Nanobody variants against 4a-hydroxytetrahydrobiopterin dehydratase

Target, a 4a-hydroxytetrahydrobiopterin dehydratase from the Terrabacteria group: MKRLNEYEVEERLEGLAEWRVVDDEIVRVYTLDSFPAALDFVQEVGSIAEHLNHHPRIIIDHKNVTLAATTHDSGGLTSKDFELAEACDAI

Starting binder, a 122-residue nanobody (VHH): QVQLQESGGGLVQPGGSLRLSCAASGFPVRLHRMSWVRQAPGEGREWVSSIGAGIGSTYYADSVKGRFTIARDNVKNTLYLLMDSLKSDDTAVYYCAKTKVLARNAINADYWGQGTQVTVSS

In silico complex, binder last:
Amino acid sequence: MKRLNEYEVEERLEGLAEWRVVDDEIVRVYTLDSFPAALDFVQEVGSIAEHLNHHPRIIIDHKNVTLAATTHDSGGLTSKDFELAEACDAI
Amino acid sequence: QVQLQESGGGLVQPGGSLRLSCAASGFPVRLHRMSWVRQAPGEGREWVSSIGAGIGSTYYADSVKGRFTIARDNVKNTLYLLMDSLKSDDTAVYYCAKTKVLARNAINADYWGQGTQVTVSS
């Protein structure tokens, strides 16, 4: 998988306003209405991750879910990270 | 192409029971939040019940809790609403919906069915 350059990352982030770059990851925190709703969200994230064969780091802290995506084998961000983020924002 | 088709509505006396069905095509119901939403004459849409993705946690509006049961059949790709102890206040068109998890509004949906009428009267 090809690592994206700065211009490509900036372009892909235009559609992902609540995601930000932190080191070599893209990160978003989702706030759900309740802990069960957070778990429902994580189940849908899991289904997307399996379908794409690309898995984010998931942190559940009560009603807050943090997703962080990177492509470890490429040493940075690839199209798969952004495909995952775009699909998760549509949940 | 996504389609949601409700059925099973009808006329029933107070205290009666009905089972609503929603046949889904174009997506697997197991992987999404599915909801029942109703609309009484002259009223806005009212969320009734939801079932979450995966393990299927169930949620109910206070007005129906203890009387209604949401269920799904992943093989038939069908959502159900089992309604017991029906009251005149339950009279409405009932819609099946694929609803968004992230939206604050419980009736924000990607897709809606066309609805099935439930009428509870003496």

The site on the target comprised a helical stretch from P36 to S47, the nearby residues Y30 to D33, and the C-terminal residues C88 to I91. It combined nonpolar side chains, notably F41 and I91, with acidic ones such as D40 and E44. Numbering is sequential along each chain and follows no antibody scheme. Every structure here was computed, and every outcome was inferred from those models without any measurement.

In the starting binder, CDR3 residues V101 and L102 lay against target F41 and I91, while K100 reached the backbone of target A90. In CDR2, A53 rested on target E44 and Y59 hydrogen-bonded to target D40. The backbone of R33 in CDR1 also bonded to target E44. Each trial changed the binder and was compared with the reference, meaning the best design up to that point, initially the starting sequence.

Trial 1 made V101->P in CDR3, where the valine touched target F41 and I91. The variant seemed, in the prediction, to bind far less strongly than the reference, and it could not be placed reliably on the target. Proline removes a backbone NH and restricts the backbone's angles, so it may have distorted the loop over this nonpolar patch.

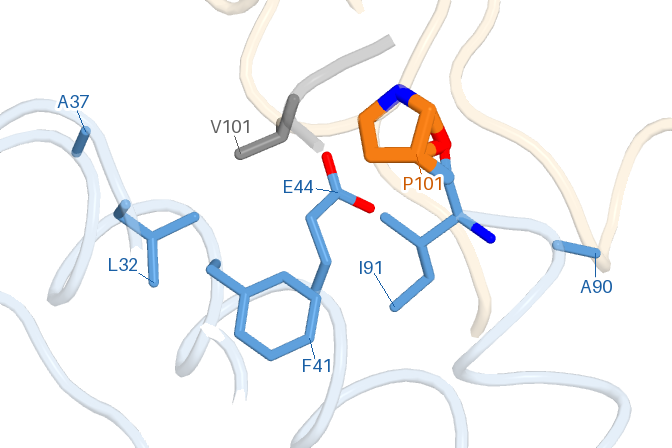
V101->P, with the old side chain in gray, the new one in orange, and target L32, A37, F41, E44, A90 and I91 in blue. These views use one predicted model apiece and draw its polar contacts as dashes; a bond that most other predictions lack is treated as absent in the text.

Trial 2 made R104->S in CDR3, replacing an arginine that only grazed target D33. In a word, predicted binding was worse, and by a wide margin. No dependable pose emerged. So faint a contact does not explain the loss, although the long, positive side chain may have supported the loop or complemented the acidic target.

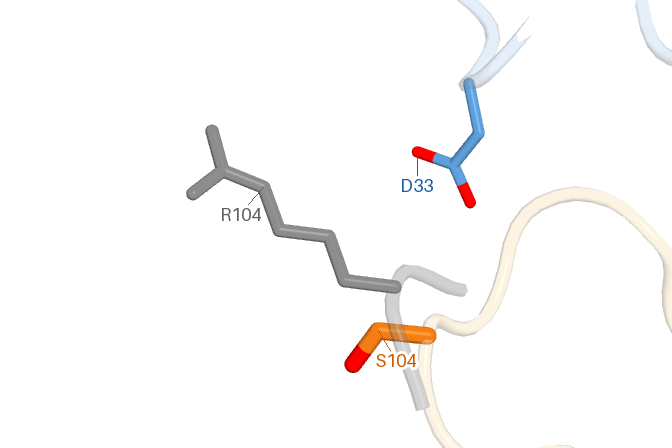
R104->S beside target D33.

Trial 3 made Y59->H in CDR2. The tyrosine lay against target P36 and D40 and hydrogen-bonded to the latter. The outcome was a large loss of predicted binding, with the binder's position left uncertain. Histidine is shorter and probably could not both cover the proline and reach the carboxylate as the tyrosine ring and hydroxyl had.

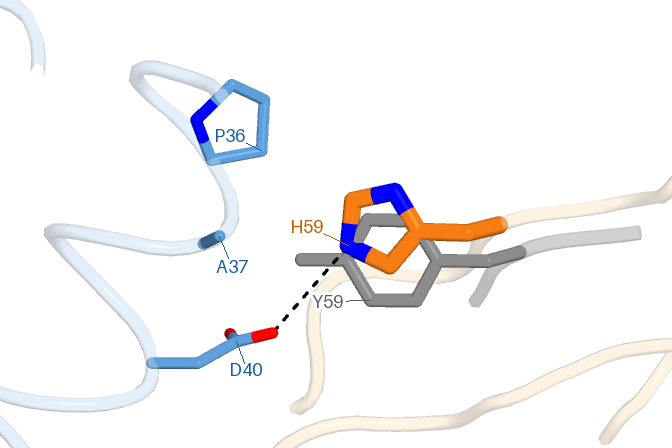
Y59->H with target P36, A37 and D40.

Trial 4 made L102->V in CDR3, where the leucine nestled among target Y30, F41, D89 and I91. Our calculations indicated that the change strongly disfavored complex formation, and they gave no trustworthy pose. Valine is also nonpolar, but it is shorter and branches next to the backbone, so it likely lacked the reach to fill this space.

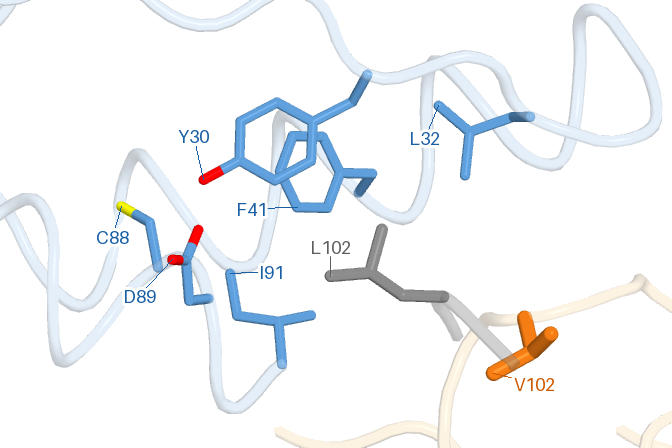
L102->V laid onto the reference pose, among target Y30, L32, F41, C88, D89 and I91.

Trial 5 made K100->D in CDR3. The lysine hydrogen-bonded to the backbone of target A90 and leaned on target I91. This variant appeared to bind much more weakly than the reference in the model, which left its placement unresolved. Aspartate cannot donate a hydrogen bond to a backbone carbonyl, and its negative charge was probably unwelcome near target D89 and the chain's C-terminus.

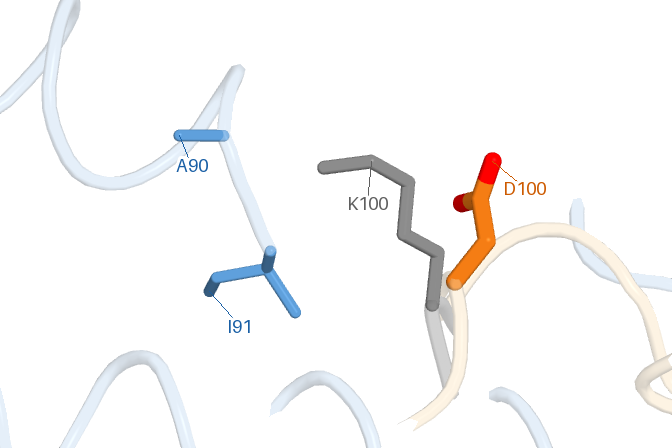
K100->D laid onto the reference pose, next to target A90 and I91.

Trial 6 made A53->H in CDR2, where the alanine's methyl group rested on target E44. The short verdict on predicted binding was much worse. The complex was too uncertain to assign new contacts, but a ring plausibly needed more room than the close approach to the target helix allowed.

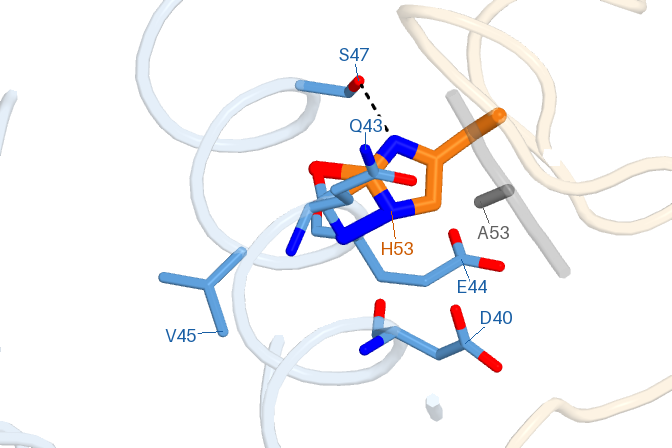
A53->H facing target D40, Q43, E44, V45 and S47.

Trial 7 combined I55->G/V101->L/L102->N. In CDR2, I55 only brushed target Q43. In CDR3, V101 and L102 shared target F41 and I91, and L102 also met target Y30 and D89. The result was a loss of predicted binding, with no reliable pose. A polar amide in the leucine's largely nonpolar surroundings is a plausible cause, although the three changes were not tested separately.

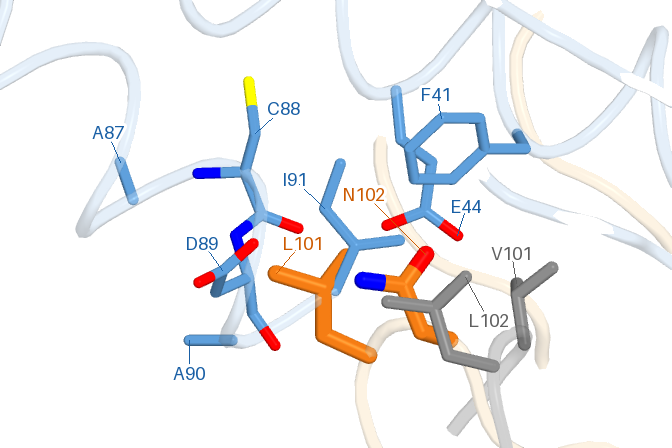
L102->N and V101->L laid onto the reference pose, with target F41, E44 and A87 to I91.

Trial 8 made K100->R, at the CDR3 lysine that bonded to the backbone of target A90 and touched target I91. The calculations indicated that this change favored complex formation, and the variant became the reference. The arginine stayed against target I91, but the hydrogen bond was absent from this model, so the contacts alone do not explain the gain. Arginine keeps the positive charge that aspartate had reversed, and its broader head group may have suited the target's acidic end better.

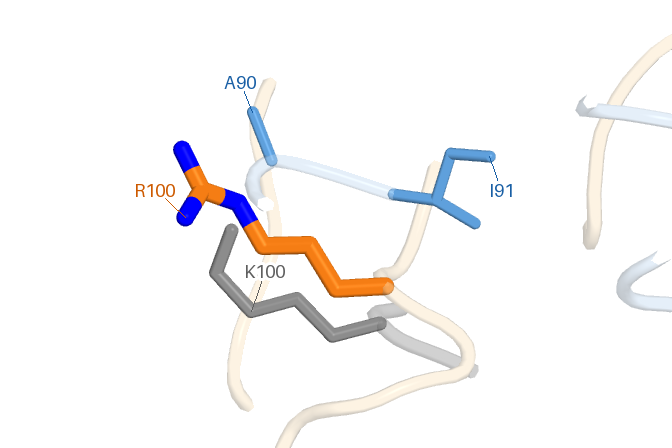
K100->R next to target A90 and I91.

Trial 9 added L31->N/H32->V/R104->K to the design carrying R100. In that reference, CDR1 residue L31 lay against target S47, H32 just reached target E44, and R104 in CDR3 had no persistent partner. The variant seemed to bind more strongly in the prediction, and all three changes were carried forward. N31 kept the contact with target S47 and added a hydrogen bond to it, while V32 only skimmed target E44 and K104 made no lasting contact. Pairing an amide with the serine hydroxyl is an appealing explanation, but this trial could not assign the gain to any one change.

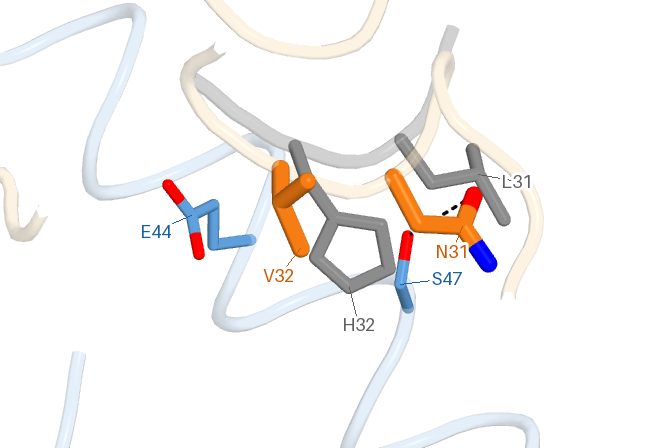
L31->N and H32->V with target E44 and S47.

Trial 10 made V29->F at a CDR1 position with no consistent contact with the target. Put briefly, predicted binding was far worse, and the model gave no credible placement. No lost contact at this position accounts for that. The bulky ring may have disturbed the packing of CDR1 itself and displaced neighbors such as N31.

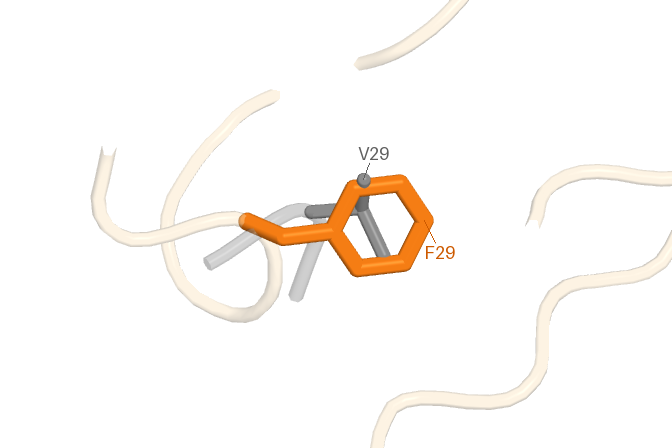
V29->F laid onto the reference pose, with no target residue near enough to be drawn.

Trial 11 made V101->T, at the CDR3 valine that sat against target F41 and I91. The outcome was a gain in predicted binding, and this variant became the reference. T101 still touched target F41 and now hydrogen-bonded to target E44, although its contact with target I91 was gone, as was the bond from the binder's R33 backbone to target E44. Threonine has nearly the shape of valine, with a hydroxyl in place of one methyl. That likely suited a position lying between an aromatic ring and a carboxylate.

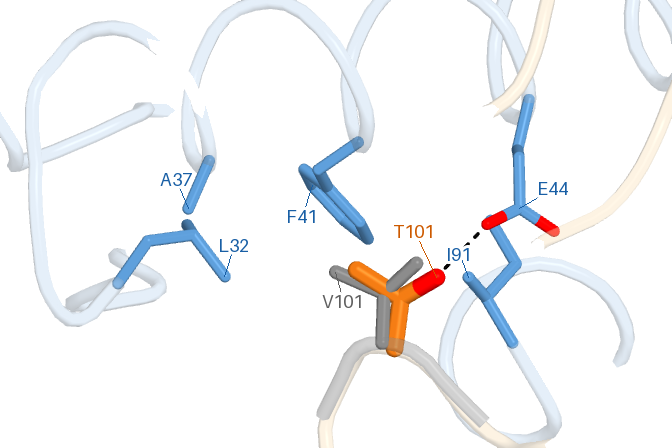
V101->T among target L32, A37, F41, E44 and I91.

Trial 12 made N31->T in CDR1, where the asparagine touched and hydrogen-bonded to target S47. By our calculations, the change heavily disfavored complex formation. T31 lost target S47 and made only glancing contact with target E44. Elsewhere, binder Y59 lost a hydrogen bond to the backbone of target A37 that had been present in the reference. Threonine's hydroxyl probably sat too close to the backbone to replace the amide, and the distant loss suggests that the binder shifted.

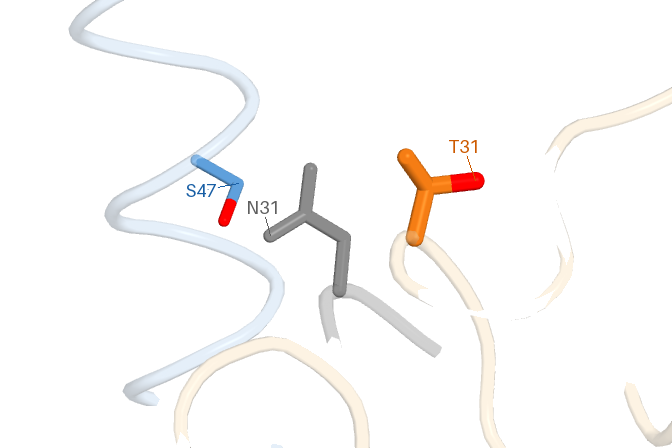
N31->T with target S47.

Trial 13 combined G52->K/A53->Y/R100->I. In CDR2, G52 lightly touched target D40 and A53 rested on target E44. In the current reference, R100 hydrogen-bonded to the backbone of target D89 and A90 and lay against target A90 and I91. The variant appeared, as modelled, to bind far less strongly, and no reliable pose was found. Isoleucine cannot make the arginine's side-chain hydrogen bonds, and the larger CDR2 residues may have crowded the helix. The share of each change remained unknown.

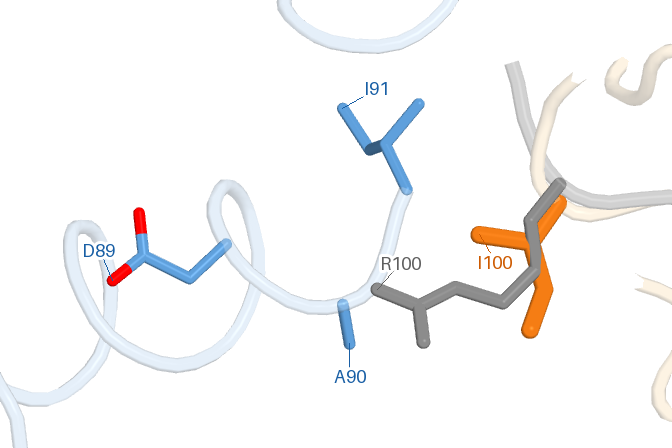
R100->I laid onto the reference pose, beside target D89, A90 and I91.

Trial 14 made V32->W in CDR1, where the valine had only marginal contact with target E44. The prediction could be summed up as much worse, with the binding geometry left in doubt. Histidine and valine had both been accommodated here, so the much larger indole may have collided with the target helix or the binder's own loops.

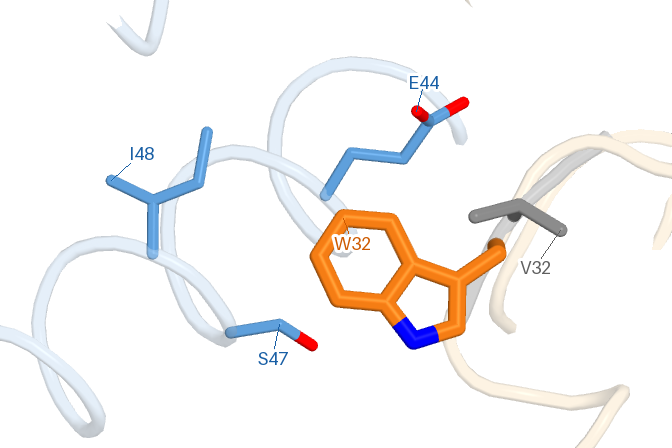
V32->W near target E44, S47 and I48.

Trial 15 made N31->S, replacing the CDR1 asparagine that lay against target S47 and bonded to it. The computed outcome was a large loss of binding, and the variant had no well-defined pose. Serine, like threonine, can form hydrogen bonds but has less reach than asparagine. Together, the two results suggest that polarity alone was not enough, and that the amide's length and geometry mattered.

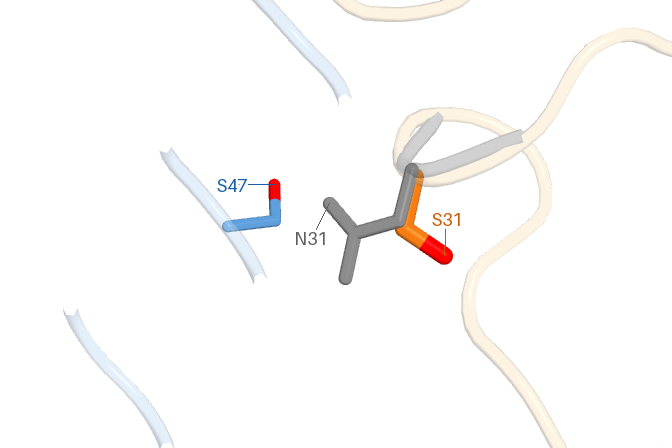
N31->S laid onto the reference pose, with target S47.

Trial 16 made A53->N, at the CDR2 alanine resting on target E44. Our calculations indicated that complex formation was strongly disfavored, and no new contacts could be assigned with confidence. As with histidine, the likely problem was too little space against the helix, even for a moderately sized polar side chain.

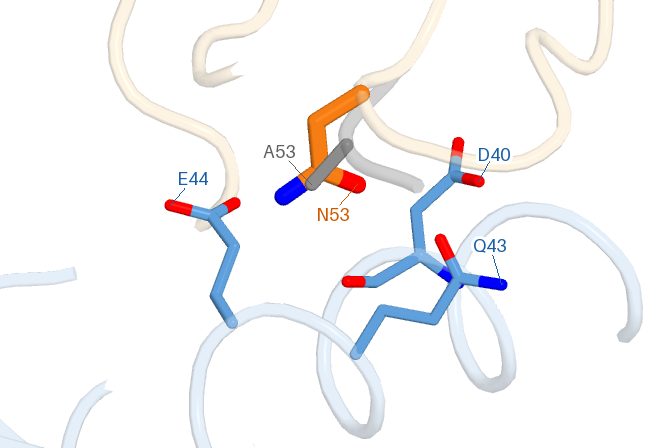
A53->N facing target D40, Q43 and E44.

The best design overall was the variant from trial 11, which carried L31->N/H32->V/K100->R/V101->T/R104->K. Its predicted binding was far better than that of the starting design, and its interface was modelled with confidence.

Final binder: QVQLQESGGGLVQPGGSLRLSCAASGFPVRNVRMSWVRQAPGEGREWVSSIGAGIGSTYYADSVKGRFTIARDNVKNTLYLLMDSLKSDDTAVYYCAKTRTLAKNAINADYWGQGTQVTVSS

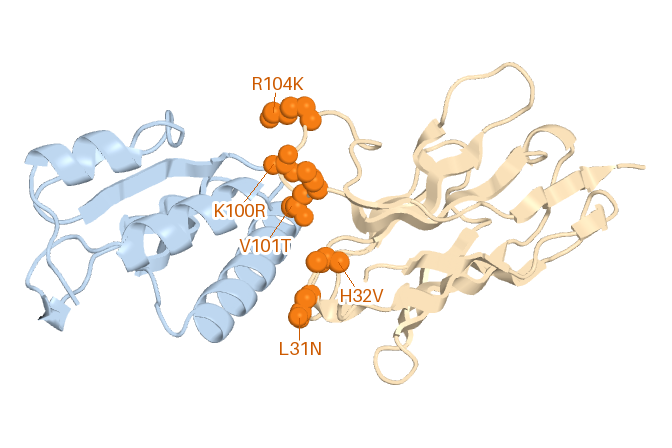
The whole final complex, with the target in pale blue, the binder in pale orange, and side chains that differ from the start as orange spheres.

Against this target, the predictions favored a CDR3 that covers the nonpolar patch and satisfies the polar groups around it. At binder position 102 they favored leucine, which reached target Y30, F41, D89 and I91 and formed a backbone-to-backbone hydrogen bond with target I91. At 101 they favored threonine, which could touch target F41 while bonding to target E44. At 100 they favored a long, positive hydrogen-bond donor, arginine over lysine, facing the backbone of target D89 and A90.

Along the target helix, the favored binder offered hydrogen bonds at the appropriate reach: N31 to target S47, S57 and Y59 to target D40, and Y59 to the backbone of target A37. S57 was never varied, so its importance was untested. Binder position 53 did best as a small alanine against target E44.

The predictions argued against added bulk at binder positions 29 and 53, tryptophan at 32, shorter side chains at 31, 59 and 102, proline at 101, and a negative charge at 100. They also disfavored serine at 104, where the better designs held arginine or lysine. Positions 29, 32 and 104 made little or no contact with the target, yet a single change at each caused a large predicted loss, so sparse contact did not mean that a position was free to vary.